# Design review: a minibinder against a Clostridioides difficile transcriptional regulator

The target is a helix-turn-helix transcriptional regulator from Clostridioides difficile.

Target sequence: NGYKRQHVLYAWRNNMEYKKQLFVDIGKRLKICRNELNLTQEEFAEILGISLTYYGQIERGMNGPSLEKILLLYLKLNIDPTYLITGKVFYNLDVDVLLENCQSDKKHAFEQLIKNAINLLK

Starting binder sequence: GKSKREAVKAPLEEFKRAVQNGDVIDVSQLKQLHSILLQLLQAAADSDDDDDDLFNDVLDVVAAYNYVNN

All structures and outcomes here come from computation, and none has been measured in an experiment.

## Round 1: A44K/A63S

Binder Ala44, in helix 2, touches target Leu67, while Ala63, in helix 3, meets target Tyr18 and Leu22. Under A44K/A63S, the interface is predicted to become stronger, and this variant becomes the working design.

Lys44 spans target Leu67, Glu68 and Leu71, while Ser63 keeps only target Tyr18. Lysine plausibly covers the leucines while bringing its charge near the glutamate, but neither swap can be credited alone.

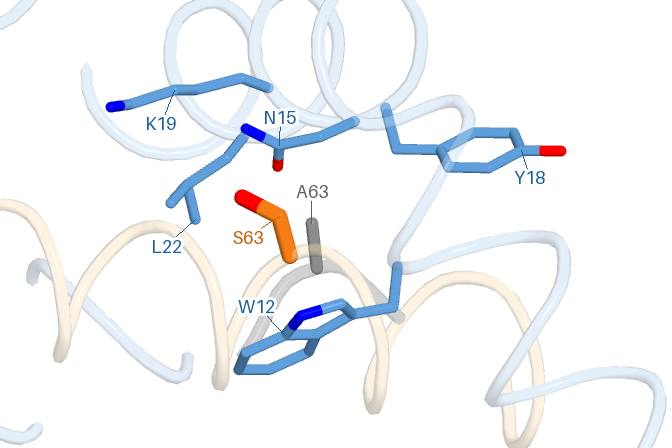
A63S, with the old side chain gray, the new one orange, and target residues including Tyr18 and Leu22 blue. Here and below, any dashes link polar atoms that lie close in one sampled model; the text follows the consensus of the predictions, so the two can differ.

## Round 2: N21D/Y67M

Binder Asn21, in helix 1, grazes target Arg5, and loop residue Tyr67 rests on target Tyr18. The variant's predicted affinity is about that of the working design, which stays.

Asp21 has no lasting partner. Met67 still meets target Tyr18, suggesting that this contact does not require a ring.

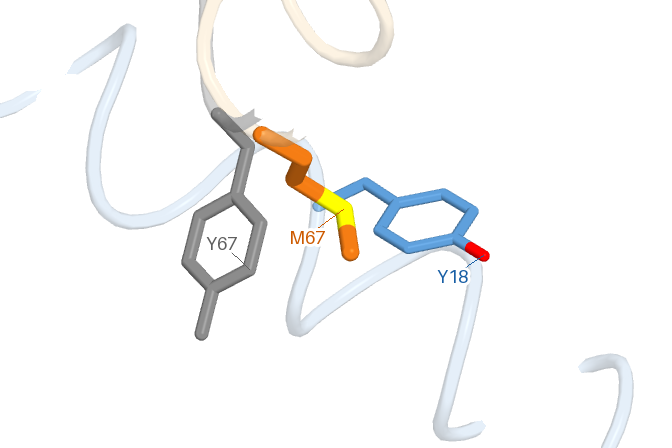
Y67M beside target Tyr18.

## Round 3: K31E/F55N

Binder Lys31, in helix 2, lies against target Phe90, and Phe55, in helix 3, against target Leu67, Ile70 and Ile85. Once K31E/F55N is made, the binder is expected to grip far more loosely, so both swaps are dropped.

No reliable pose emerges. Small, polar asparagine probably suits the hydrophobic patch poorly, though the charge reversal may also matter.

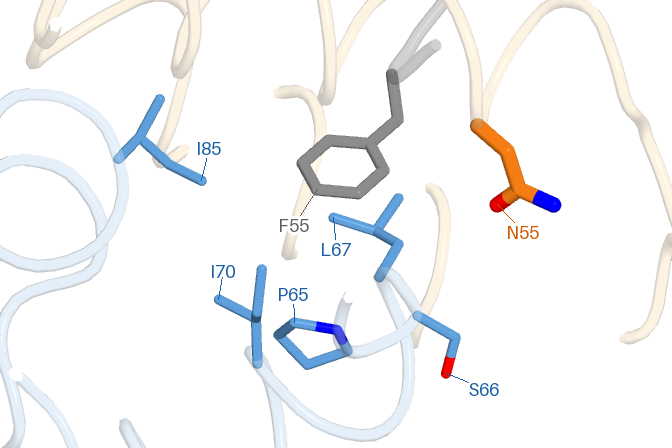
F55N overlaid on the earlier pose, near target Leu67, Ile70 and Ile85.

## Round 4: L37R/L59E

Binder Leu37, in helix 2, contacts target Thr82 and Ile85, and Leu59, in helix 3, contacts target Lys19, Leu22 and Ile85. Under these swaps, the modelled interface becomes far weaker, and neither is kept.

The binder cannot be placed with confidence. Both leucines flank target Ile85, where burying charges is likely costly.

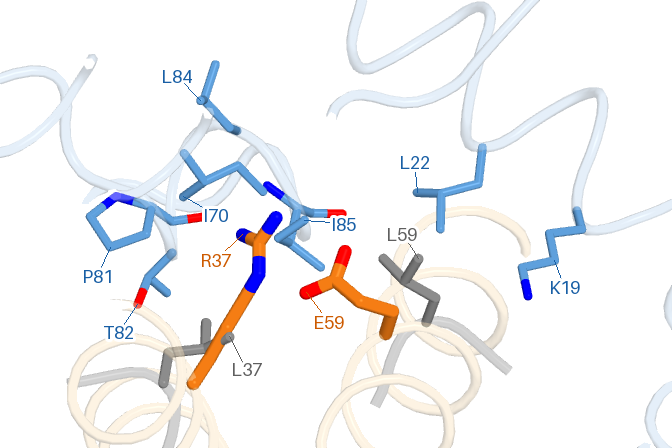
L37R/L59E overlaid on the earlier pose, near target Lys19, Leu22, Thr82 and Ile85.

## Round 5: A64R/N66D

Binder Ala64, in helix 3, touches target Trp12, and Asn66, in the following loop, brushes target Leu22. The variant's computed affinity is higher, making it the new working design.

Arg64 finds no steady partner, Asp66 only skims target Leu22 and Ile85, and binder Ser63 picks up target Leu22. These contacts do not clearly explain the gain.

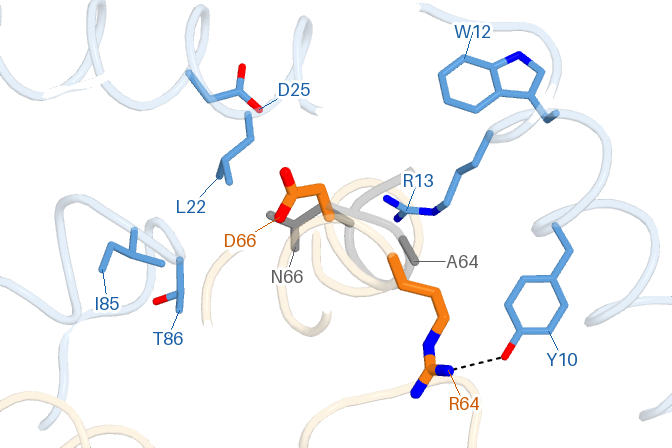
A64R/N66D with target Trp12, Leu22 and Ile85.

## Round 6: L41F/D60Y

Binder Leu41, in helix 2, nestles among target Leu67, Ile70, Leu71, Tyr74 and Pro81, while Asp60, in helix 3, forms a salt bridge with target Lys19. With both swapped, the predicted grip is far looser, and the working design stands.

The pose is uncertain. Phenylalanine may fit the pocket badly and tyrosine cannot form the salt bridge, so either could be responsible.

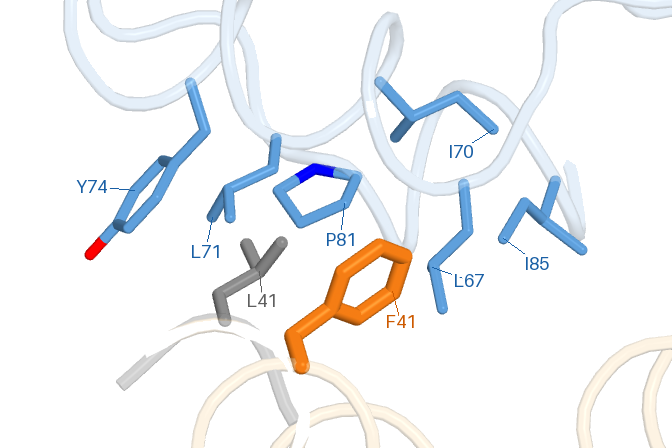
L41F among target Leu67, Ile70, Leu71, Tyr74 and Pro81.

## Round 7: D51L

Binder Asp51 sits in a loop with no consistent target contact. Under D51L, the interface is predicted to be about as strong as before, and the swap is left out.

Leu51 reaches target Leu67. Other binder residues already cover that leucine, which may be why this adds little.

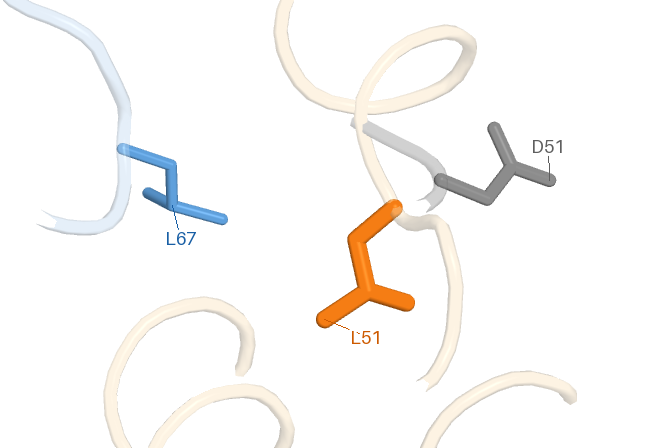
D51L beside target Leu67.

## Round 8: N21A

In the working design, binder Asn21 now has no stable contact with the target. The N21A variant's predicted affinity is higher, so the swap is carried forward.

Ala21 has no steady partner either, so contacts do not explain the result. Alanine favors helices and may stabilize helix 1.

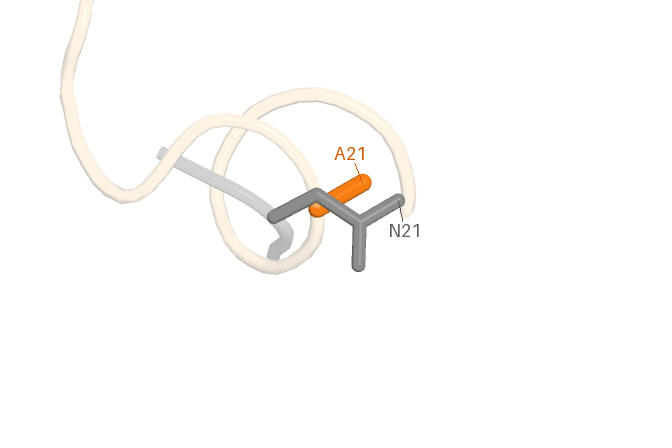
N21A, with no target residue close enough to draw.

## Round 9: L38I/L41W

In helix 2, binder Leu38 leans on target Tyr74, and Leu41 fills its hydrophobic pocket. Once L38I/L41W is made, the binder is expected to hold far more loosely, and the pair is discarded.

Ile38 keeps target Tyr74, but Trp41 touches only target Leu71 and Leu75, and binder His34 loses its hydrogen bond to target Thr82. Tryptophan seems too bulky for the pocket, although its effect is not isolated.

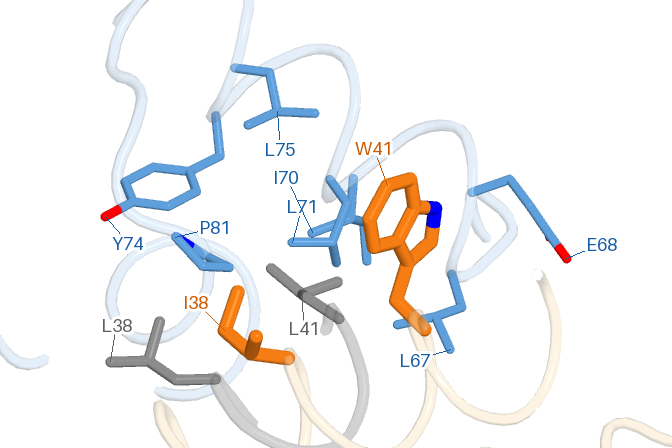
L38I/L41W with target Leu71, Tyr74 and Leu75.

## Round 10: L41E/N69L

Binder Leu41 occupies the same pocket, and loop residue Asn69 just reaches target Lys88. Under L41E/N69L, the computed interface becomes far weaker, so neither swap stays.

There is no trustworthy pose. A carboxylate among nonpolar side chains is the likelier cause, since Asn69 has so little contact to lose.

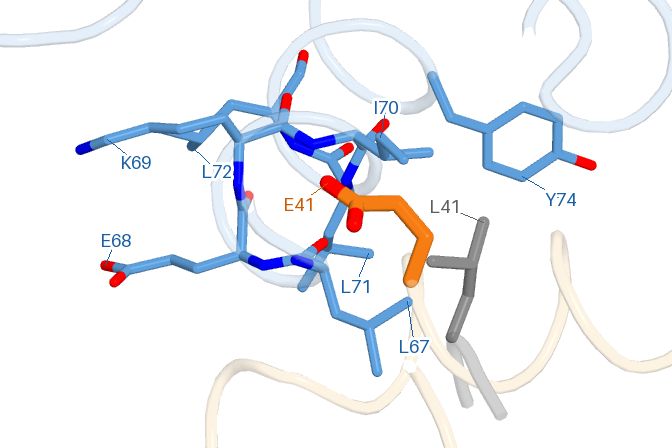
L41E overlaid on the earlier pose, near target Leu67, Ile70, Leu71 and Tyr74.

## Round 11: A45E/F55Y

Binder Ala45, in helix 2, touches target Leu71, and Phe55 covers target Leu67, Ile70 and Ile85. The variant's modelled affinity roughly matches that of the working design, which is retained.

Glu45 keeps target Leu71. Tyr55 hydrogen-bonds to the backbone of target Pro65 and meets target Ser66 and Leu67, but leaves both isoleucines. The new bond may offset the lost packing.

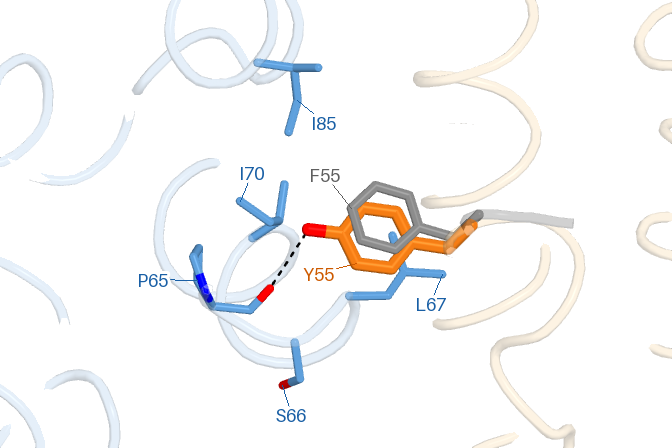
F55Y with target Pro65, Ser66, Leu67, Ile70 and Ile85.

## Round 12: R64L

In the current model, binder Arg64 lies against target Tyr18. Once R64L is made, the predicted grip is far looser, so arginine stays.

Leu64 merely grazes target Asn15, and binder Tyr67 trades target Thr86 and Lys88 for Tyr18. Binder Asp66 also comes near the like charge of target Asp25. Arginine may help position the binder's C-terminal end.

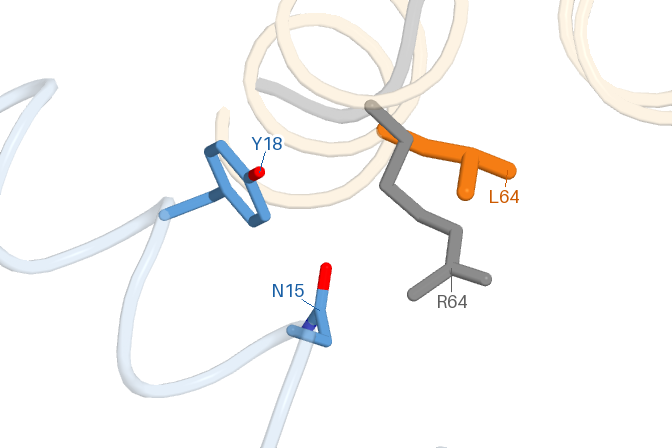
R64L with target Asn15 and Tyr18.

## Round 13: S63G/R64I

Binder Ser63 now contacts target Tyr18, Lys19 and Leu22, and Arg64 shares that tyrosine. Under S63G/R64I, the interface is predicted to weaken greatly, and both swaps are rejected.

Gly63 makes only glancing contact, Ile64 meets target Trp12 and Tyr18, and binder Tyr67 again leaves target Thr86 and Lys88. Hydrophobic contact seemingly cannot replace arginine, and glycine may also loosen the helix.

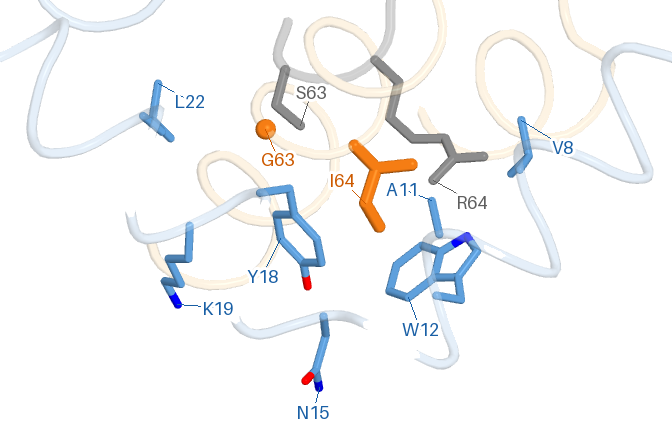
S63G/R64I with target Trp12, Tyr18, Lys19 and Leu22.

## Round 14: K44A/R64I

Binder Lys44 stretches across target Leu67, Glu68 and Leu71, and Arg64 touches target Tyr18. The variant's computed affinity is far lower, leaving the working design unchanged.

The pose shifts, Ala44 retains only target Leu67, and Ile64 has no steady partner. Losing arginine alone is costly in round 12, so lysine's share is unclear.

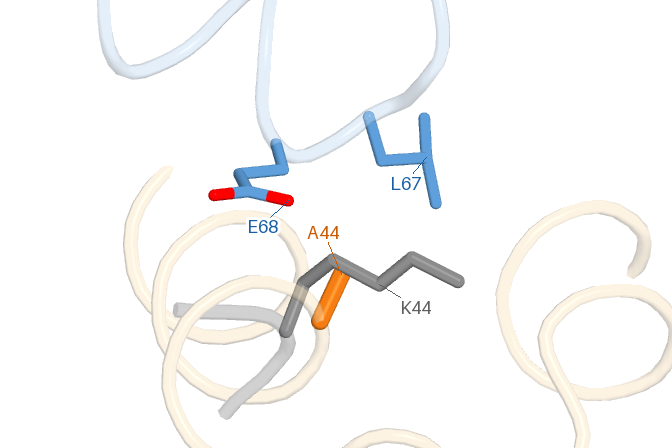
K44A near target Leu67 and Glu68, with the old binder overlaid on the new pose.

## Round 15: L30F/S63P

Binder Leu30, in helix 2, rests on target Thr86 and Lys88, and Ser63 on target Tyr18, Lys19 and Leu22. With L30F/S63P, the binder is expected to grip far less tightly, and the pair is set aside.

Phe30 adds target Thr82 and Phe90, but Pro63 keeps only target Leu22, and binder Arg64 and Tyr67 lose contacts. Proline probably distorts helix 3, though phenylalanine may contribute to the loss.

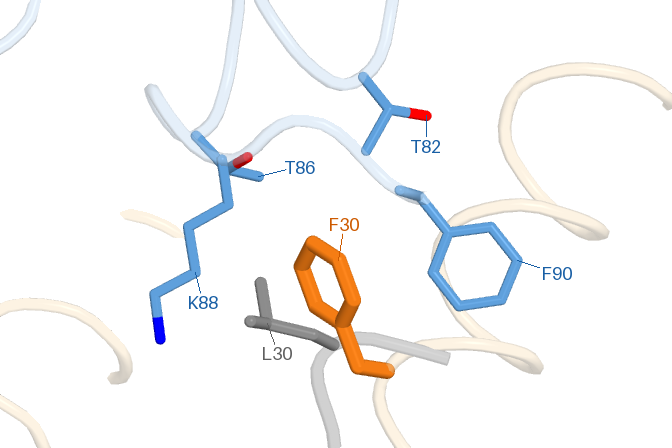
L30F with target Thr82, Thr86, Lys88 and Phe90.

## Round 16: A45S/N56G

Binder Ala45 sits on target Leu71, and Asn56, in helix 3, brushes target Lys19. Under A45S/N56G, the modelled interface becomes weaker, and neither swap is adopted.

Ser45 still touches target Leu71, while Gly56 has no regular partner. Contacts change little, so reduced helix stability is a possible cause.

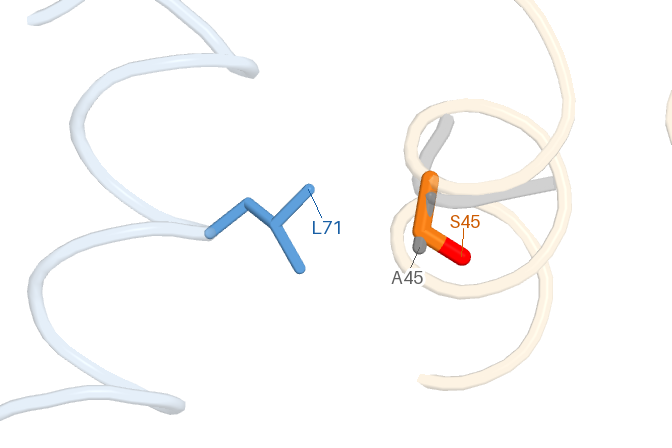
A45S beside target Leu71.

## Round 17: L41V/K44W

Binder Leu41 fills its pocket, and nearby Lys44 covers target Leu67, Glu68 and Leu71. The variant's predicted affinity is far lower, so the working design stands.

No dependable pose results. Valine may be too short for the pocket, and tryptophan may crowd its rim.

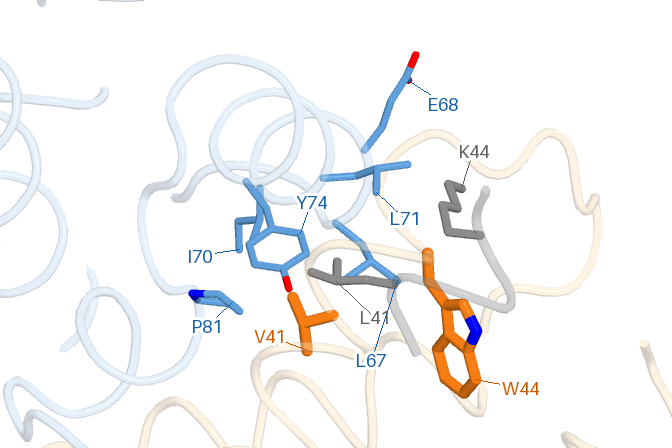
L41V/K44W overlaid on the earlier pose, near target Leu67, Glu68, Leu71 and Tyr74.

## The resulting design

The best design overall carries N21A/A44K/A63S/A64R/N66D and is predicted to bind far better than the starting binder.

Final sequence: GKSKREAVKAPLEEFKRAVQAGDVIDVSQLKQLHSILLQLLQAKADSDDDDDDLFNDVLDVVSRYDYVNN

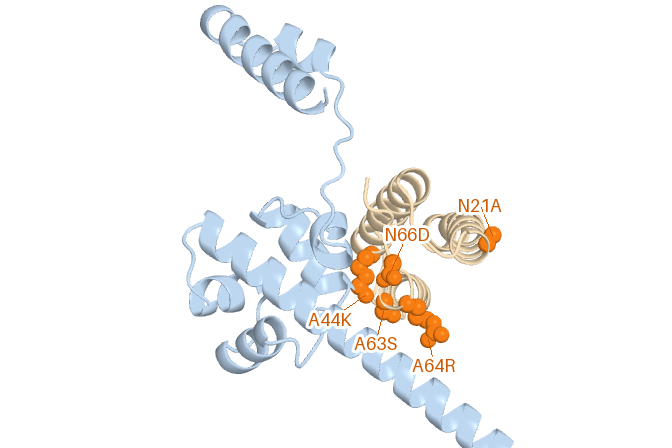
The whole final complex, with the target pale blue, the binder pale orange, and side chains that differ from the start as orange spheres.

## What this target wants from a binder

The predictions favor a hydrophobic core of binder Leu37, Leu41, Phe55 and Leu59, facing target Leu22, Leu67, Ile70, Leu71, Tyr74 and Ile85. Position 41 appears to need leucine: larger, smaller and charged replacements all fare badly, though always alongside another swap. Position 55 seems to accept phenylalanine or tyrosine.

Around that core, the favored model keeps binder His34 hydrogen-bonded to target Thr82 and binder Asp60 paired with target Lys19. It has long, basic side chains at binder positions 44 and 64, with the firmer evidence for Arg64, plus serine at 63 and alanine at 21, away from the interface.

The predictions argue against charged or small polar residues in the core, leucine or isoleucine at 64, and probably glycine or proline in helix 3. Extra contact at the edge, as at binder position 51, need not improve predicted binding.